User: The target is a polyhydroxyalkanoic acid system protein from Planctomycetia, and the binder is a nanobody.

Target sequence: MANYYVVVPHALGQDEALARLQRFLEDIERRYAPQVSDVRGEWEQNRLEFGFVASGLSIDGAMVVEHESVEVSGPLPLIAAMFRGRIEQTIRDELARLLQ

Starting nanobody, the first parent: QVQLVESGGGLVQAGGTLKLSCAASGSISDLDVLAWYRQAPGKQRELVASITSDGTIYYADSVKGRFTISKDNAENTLYLRMNSLKPEDTAVYYCKAAEFLGFRLYEYWGQGTQVTVSS

Here is the predicted structure of the unmutated complex.
Amino acid sequence: MANYYVVVPHALGQDEALARLQRFLEDIERRYAPQVSDVRGEWEQNRLEFGFVASGLSIDGAMVVEHESVEVSGPLPLIAAMFRGRIEQTIRDELARLLQ
Amino acid sequence: QVQLVESGGGLVQAGGTLKLSCAASGSISDLDVLAWYRQAPGKQRELVASITSDGTIYYADSVKGRFTISKDNAENTLYLRMNSLKPEDTAVYYCKAAEFLGFRLYEYWGQGTQVTVSS
């Protein structure tokens, strides 16, 4: 099983970063419709467990909001792993947008 | 849009060698996946070999050790060297390229080249 891993630094502090990142899944769903579907997520403190389907590829993961960074990681099925770098870059871009 | 054109197919006796080429109309260095598929009569199209942009290579078990995938970024060409060919390798071979941009999968296919391996 392959994995993806994204880390984005920020200087907002944990509370402000967490507040902004509440919109992460909504922004992904809205920005990438209709190729993104089955969006789901559950926050517990500073951790979001999430998943969605992108062009038929299941993308699951967890986001952890830290004081100076945000980390996102998860498994990739074999077919999705062929596009790991692009998946990571798109997630990185969305995090950066929210954290700027 | 990337256009892909295969060449190098033909008739060869069992045990023989062929080298397939797939010429791309644009840069292949930006594509996430380059692959060869084949489709034998009456069967579904199957993945034969692939190479990702980071250089990771995959082979189907049926061809491992006999086929070699490679690419030339300067010539925008993907290759498949096929050694020790068997009659069961007879198929139309397709070149495929793919990229995943903004969570959208883009796939590009060639028209195919026939490979026939005689007993």

Residues are numbered straight along each chain. Every verdict on binding here rests on a computed prediction of the interface, and the structures are modelled too; nothing has been measured.

Take F100P+L105E first. Both positions are in CDR3. In the parent, Phe100 sits against the target's Ala54, Leu57, Phe83 and Ile87, while Leu105 touches Phe83 and hydrogen-bonds through its backbone to Ser55. Would you keep this design or drop it?

Advisor: Drop it; predicted binding suffers badly, and the parent stays. The model finds no dependable placement for either new residue. A likely reason is that glutamate brings a charge to a spot where leucine met the ring of Phe83, though proline may do as much harm. The pair can't be separated.

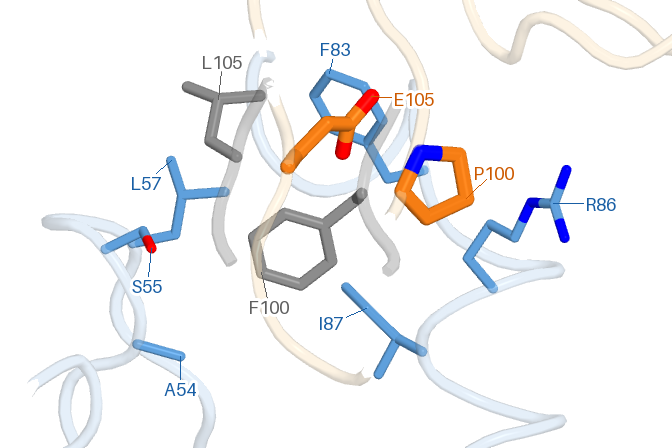
F100P+L105E laid onto the parent's pose, old side chains gray and new ones orange, with target residues including Leu57, Phe83 and Ile87 in blue. These views use one predicted model apiece and draw its polar contacts as dashes; some don't hold up in repeat predictions, and the text doesn't count them.

User: Next is R104L+L105F, on the same parent. Arg104, also in CDR3, lies against the target's Gln35. Leu105 has the contacts you just heard. Give a verdict: tighter, looser or the same binding?

Advisor: Looser, by a wide margin in the prediction, so the parent stays. Locally it looks fine: Leu104 reaches Tyr32, Gln35 and Ala54, and Phe105 keeps both of leucine's contacts. The losses are elsewhere. Asp30 gives up its backbone hydrogen bond to Arg86, and Val33 and Thr52 come away from Met82. Perhaps the bulkier Phe105 disturbs how the other loops sit, but neither mutation can be blamed alone.

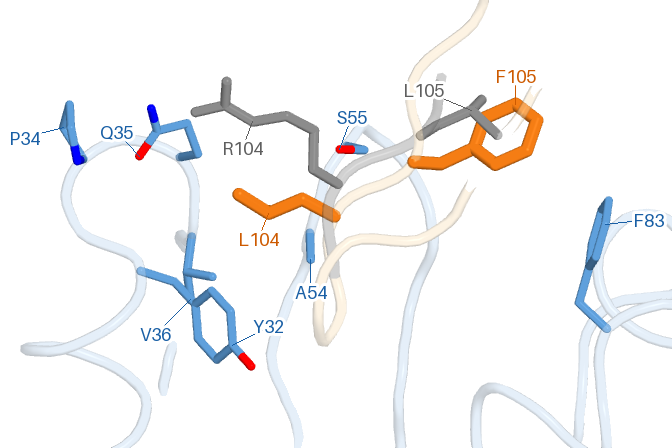
R104L+L105F beside the target's Tyr32, Gln35, Ala54 and Phe83.

User: Now G102D, a single mutation in CDR3. Gly102 has no side chain to offer; its backbone hydrogen-bonds to the target's Gln35. Is this design a stronger binder?

Advisor: Yes, it is predicted to be stronger, and it becomes the new parent. Asp102 keeps the backbone bond to Gln35 and adds contact with Tyr32. Phe103 loses its touch on Ile28, which seems a small price. The likely benefit is a side chain where there was none, beside a tyrosine that can tolerate a polar neighbor.

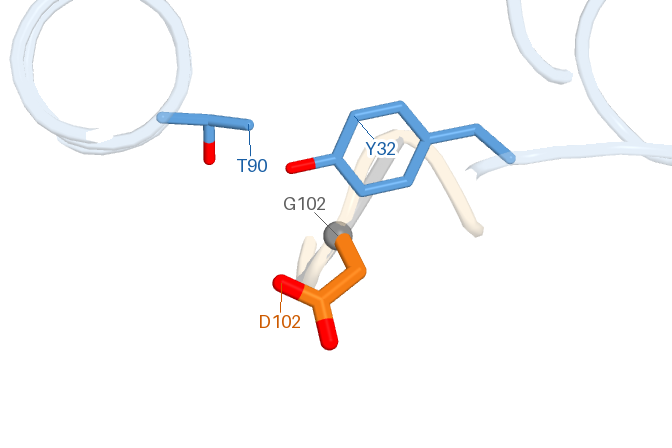
G102D beside the target's Tyr32 and Thr90.

User: On that new parent, F103H. Phe103 is the most buried-looking residue of CDR3: it touches the target's Tyr32, Val36, Phe52, Ala54, Ile59 and Thr90, and its backbone hydrogen-bonds to Ser55. What's the likely effect?

Advisor: Likely a large loss in binding, so the parent with Asp102 stays. No trustworthy position emerges for His103. Histidine is aromatic too, but it is more polar than phenylalanine, which probably suits this largely greasy pocket poorly.

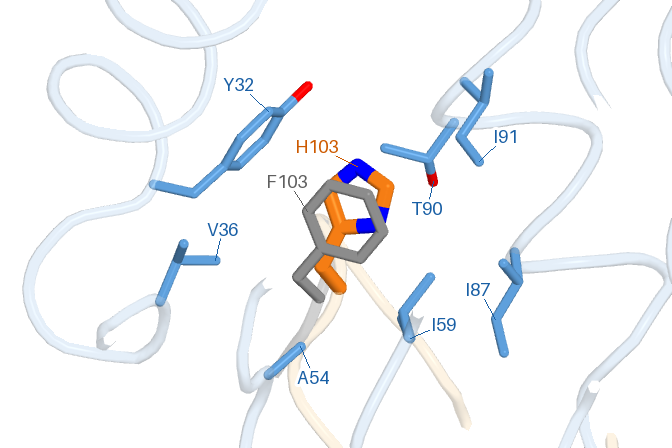
F103H laid onto the parent's pose, near the target's Tyr32, Val36, Ala54 and Ile59.

User: Then D32E+F100E. Asp32, in CDR1, forms a salt bridge with the target's Arg86 and also touches Phe83. Phe100 now meets Arg86 as well as Ala54, Leu57, Phe83 and Ile87. Would you keep it or drop it?

Advisor: Drop it; the prediction has binding suffering heavily, and the parent is unchanged. Neither glutamate gets a reliable placement. Glu32 keeps the negative charge, so the likelier culprit is Glu100, which puts a charge among Leu57, Phe83 and Ile87. That remains a guess, since the two were changed together.

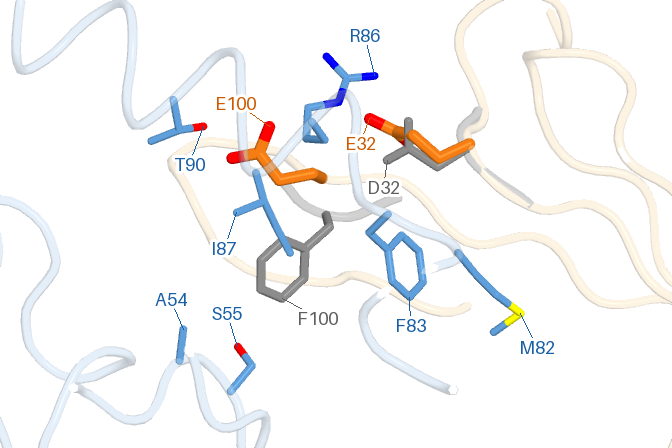
D32E+F100E laid onto the parent's pose, with the target's Phe83, Arg86 and Ile87 among the residues drawn.

User: Back to position 103 with F103L. The parent's Phe103 has the same broad set of contacts as before. Leucine is also hydrophobic. Tighter, looser or the same?

Advisor: Much looser, by the prediction, and the parent stays. The modelled position of Leu103 can't be relied on. Being greasy is apparently not enough here: leucine lacks the flat aromatic ring that phenylalanine sets among Tyr32, Phe52 and their neighbors.

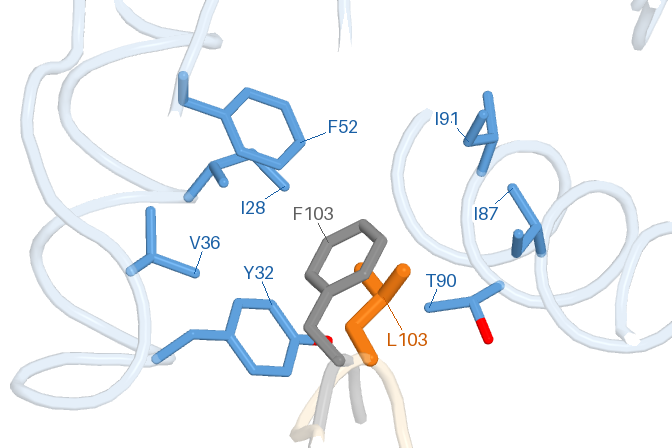
F103L beside the target's Tyr32, Val36, Phe52 and Ile87.

User: L101Y+L105T is next, both in CDR3. Leu101 lies against the target's Arg86; Leu105 touches Phe83 and holds Ser55 through its backbone. Is this design a stronger binder?

Advisor: No, it is predicted to be a far weaker one, and the parent carries on. Neither new side chain settles convincingly. Threonine is smaller and more polar than leucine, so it may cover Phe83 less well, but Tyr101 could share the blame.

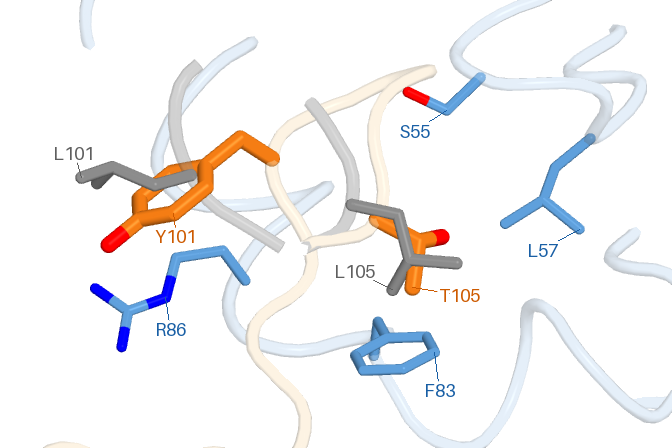
L101Y+L105T laid onto the parent's pose, near the target's Ser55, Leu57, Phe83 and Arg86.

User: F103Y keeps the ring at position 103 and adds only a hydroxyl. The old Phe103 still spans Tyr32, Val36, Phe52, Ala54, Ile59 and Thr90. What's the likely effect?

Advisor: Likely a large loss in binding again, with the parent retained. There is no firm pose for Tyr103. The extra hydroxyl is both larger and polar, and the pocket probably has little room or use for it.

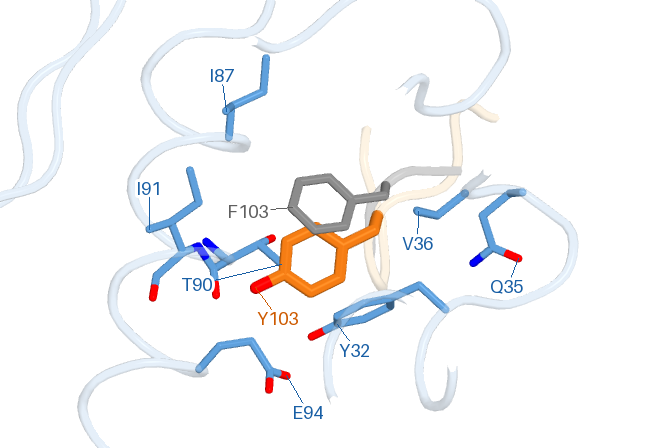
F103Y laid onto the parent's pose, near the target's Tyr32, Val36 and Thr90.

User: D32R reverses the charge in CDR1. Asp32 is the residue with the salt bridge to the target's Arg86 and the contact with Phe83. Keep it or drop it?

Advisor: Drop it; binding is expected to suffer severely, so the parent stays. Arg32 ends up close to Arg86, the whole pose shifts, and Thr52 loses its contact with Met82. Two positive charges facing each other, where there had been an attraction, is the likely reason.

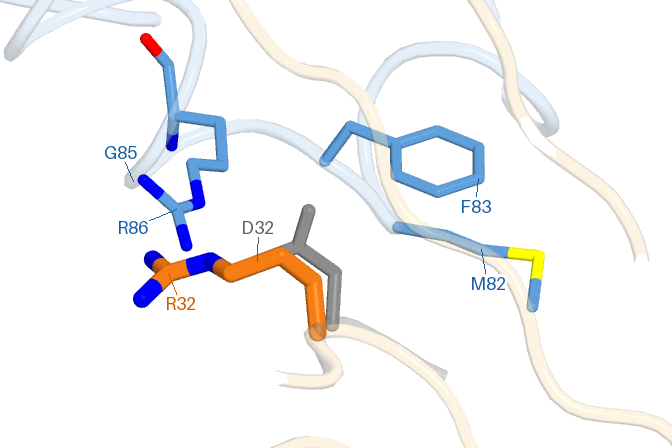
D32R beside the target's Met82, Phe83, Gly85 and Arg86.

User: F100L now stands alone. The parent's Phe100 touches the target's Ala54, Leu57, Phe83, Arg86 and Ile87. Give a verdict: tighter, looser or the same?

Advisor: Tighter, according to the prediction, and this design becomes the new parent. Leu100 keeps Leu57, Phe83 and Ile87 but lets go of Ala54 and Arg86. It stays hydrophobic, which fits those neighbors, yet the contact list alone doesn't explain why fewer contacts should come out ahead.

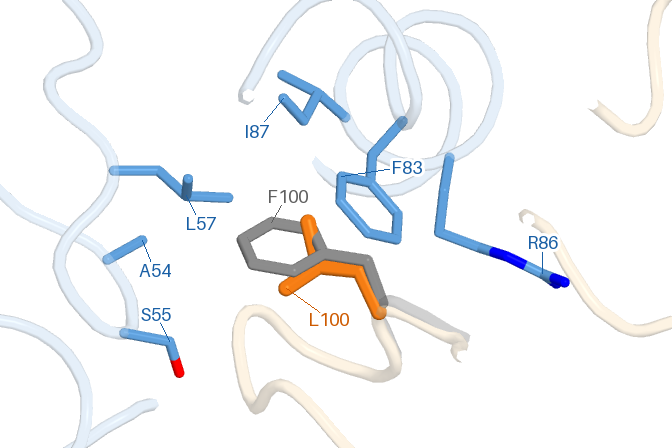
F100L beside the target's Ala54, Leu57, Phe83, Arg86 and Ile87.

User: From the new parent, L100V trims that side chain slightly. Leu100 rests on the target's Leu57, Phe83 and Ile87. Is the valine design a stronger binder?

Advisor: No, it's predicted to be much weaker, and Leu100 stays in the parent. Val100 has no pose worth trusting. Valine is hydrophobic but shorter, so it may not reach as well into the same patch.

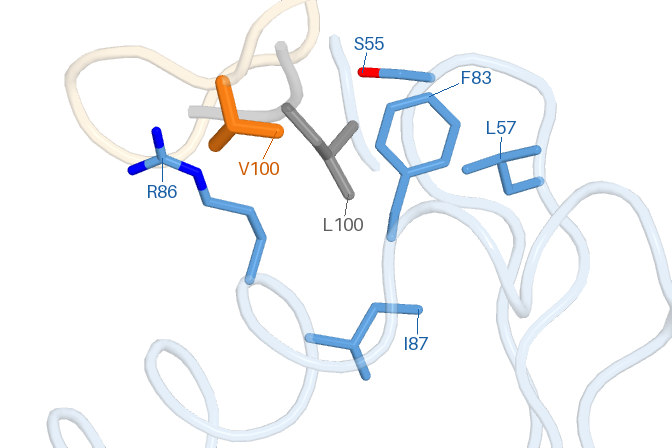
L100V beside the target's Leu57, Phe83 and Ile87.

User: D30F is in CDR1. Asp30 contributes a backbone hydrogen bond to the target's Arg86, with no listed contact from its side chain. What's the likely effect?

Advisor: Likely no real change, so the parent is kept. Phe30 makes the same backbone hydrogen bond and gains nothing further. That fits a position where the backbone does the work and the side chain matters little.

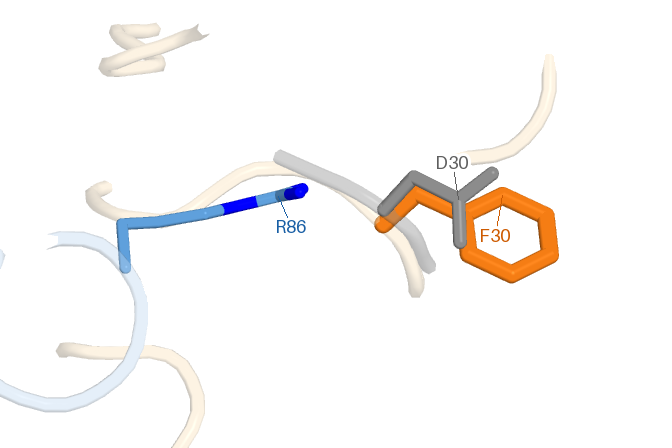
D30F beside the target's Arg86.

User: E99F+L100V comes next, both in CDR3. Glu99 only grazes the target's Phe83, while Leu100 rests on Leu57, Phe83 and Ile87. Keep or drop?

Advisor: Drop it; binding is predicted to fall sharply, and the parent stands. Neither residue is placed with confidence. L100V alone already carried a large predicted loss, and Phe99 evidently doesn't rescue it. What E99F would do by itself stays unknown.

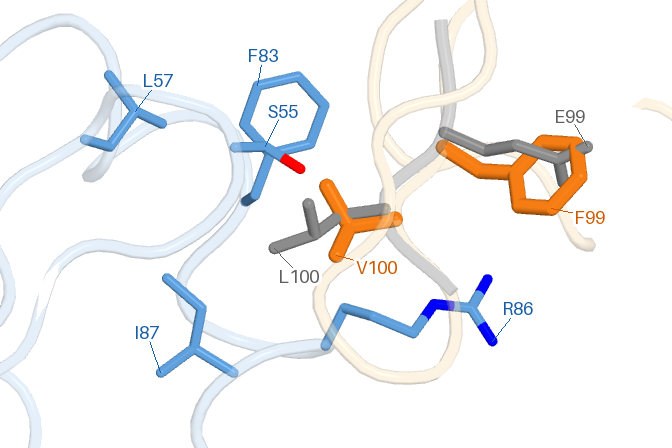
E99F+L100V beside the target's Leu57, Phe83, Arg86 and Ile87.

User: R104Y, then. In this parent Arg104 both touches and hydrogen-bonds to the target's Gln35. Tighter, looser or the same?

Advisor: About the same, in the prediction, so the parent remains. Tyr104 still lies against Gln35 but loses the hydrogen bond. Retained contact may make up for it, which suggests that arginine's charge isn't essential here.

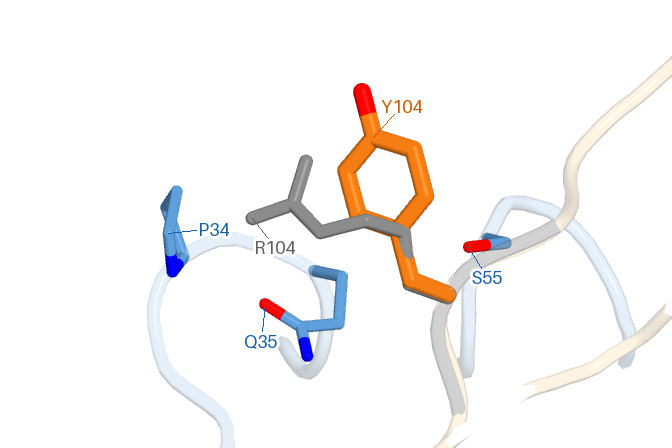
R104Y beside the target's Pro34, Gln35 and Ser55.

User: One more at position 103: F103E. Phe103 now touches the target's Ile28 again, along with Tyr32, Val36, Phe52, Ala54, Ile59 and Thr90, and keeps its backbone bond to Ser55. Is the glutamate design a stronger binder?

Advisor: No, it's a far weaker binder by prediction, and the parent is unchanged. Glu103 finds no credible place. A negative charge in a mostly hydrophobic pocket is the probable problem.

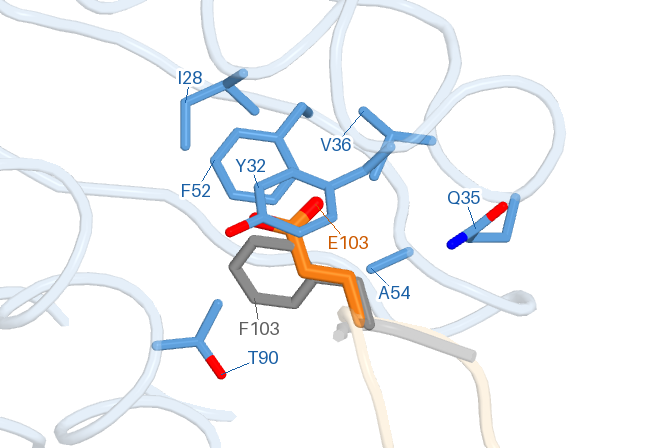
F103E laid onto the parent's pose, near the target's Ile28, Tyr32, Val36 and Phe52.

User: S50F+D54E moves to CDR2. Ser50 makes no steady contact with the target, and Asp54 forms a salt bridge with Arg84. What's the likely effect?

Advisor: Likely a gain in binding, making this the new parent. Phe50 covers Leu78 and Met82, and the framework residue Leu47 now meets Met82 too. Glu54 keeps the salt bridge and its side chain hydrogen-bonds to the backbone of Gly85, although it sits near the like-charged Glu88. Asp30 loses its backbone bond to Arg86. New hydrophobic cover is a plausible source of the gain, but the two mutations' shares can't be told apart.

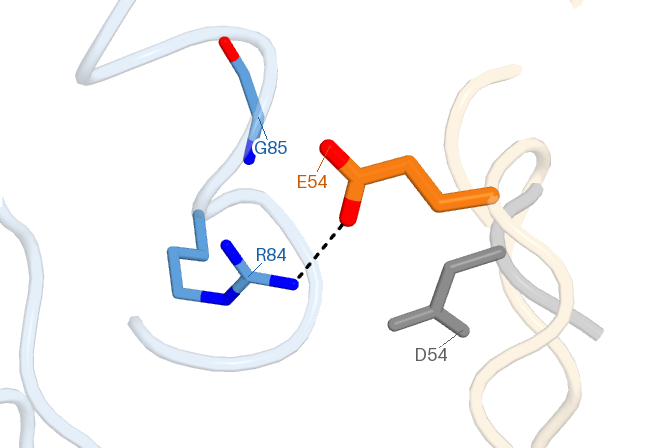
D54E, from the S50F+D54E design, beside the target's Arg84 and Gly85.

User: On that parent, L100S. Leu100 touches the target's Leu57, Phe83 and Ile87, and its backbone hydrogen-bonds to Arg86. Would you keep it or drop it?

Advisor: Drop it; predicted binding suffers greatly. Ser100 keeps the backbone bond and Phe83 but loses Leu57 and Ile87. Thr56 gains a hydrogen bond to Arg84, while Glu54 loses its salt bridge there, Asp102 its backbone bond to Gln35, and Phe103 its contact with Ile59. Serine is small and polar, probably too little to fill a greasy patch.

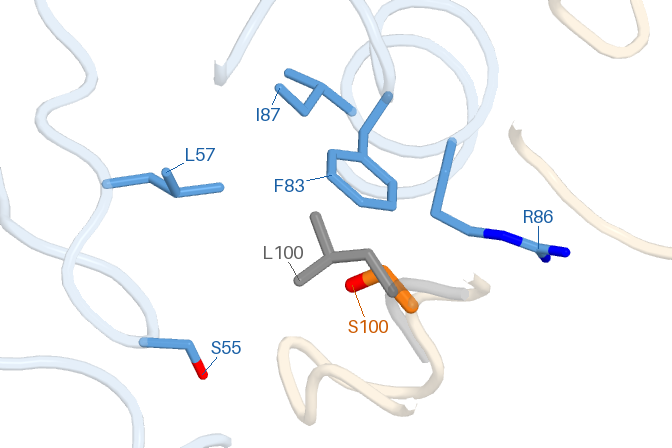
L100S beside the target's Ser55, Leu57, Phe83, Arg86 and Ile87.

User: So which design is left as the overall best?

Advisor: The S50F+D54E design, which also carries G102D and F100L. It is predicted to bind far better than the starting nanobody.

Best design: QVQLVESGGGLVQAGGTLKLSCAASGSISDLDVLAWYRQAPGKQRELVAFITSEGTIYYADSVKGRFTISKDNAENTLYLRMNSLKPEDTAVYYCKAAELLDFRLYEYWGQGTQVTVSS

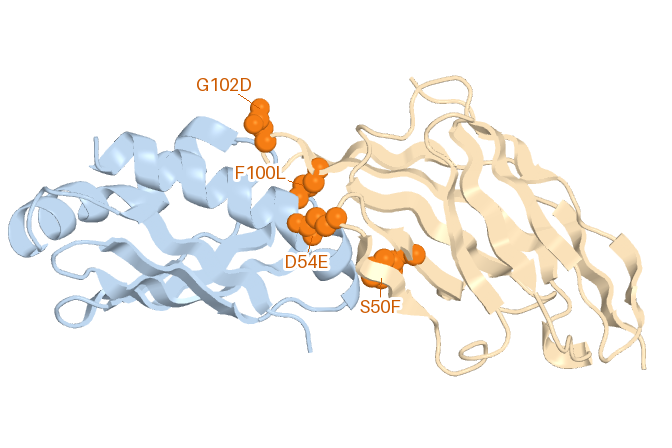
The whole modelled complex, target pale blue and binder pale orange, with the side chains that differ from the start as orange spheres.

User: What does this target want from a binder, then?

Advisor: The predictions favor a greasy CDR3 core framed by well-placed charge. Position 103 is the strictest: keep phenylalanine, since histidine, leucine, tyrosine and glutamate all lose heavily in the pocket around Tyr32, Phe52 and Ile59. Position 100 favors leucine against Leu57, Phe83 and Ile87. Phenylalanine is workable, but valine and serine fall far behind, and proline and glutamate did so in paired designs.

At position 32, keep the negative charge facing Arg86 and avoid a positive one; aspartate is the safe choice, as glutamate was tried only alongside F100E. Aspartate at 102 is favored over glycine, next to Tyr32. In CDR2, an aromatic at 50 over Leu78 and Met82, paired with an acid at 54 facing Arg84, looks favorable, with the credit shared.

Leucine at 105 is best left alone, though every change there came with another. Positions 30 and 104 look more forgiving: phenylalanine and tyrosine, respectively, leave predicted binding about level. Above all, avoid putting charge or extra polarity into the hydrophobic patches that 100 and 103 fill.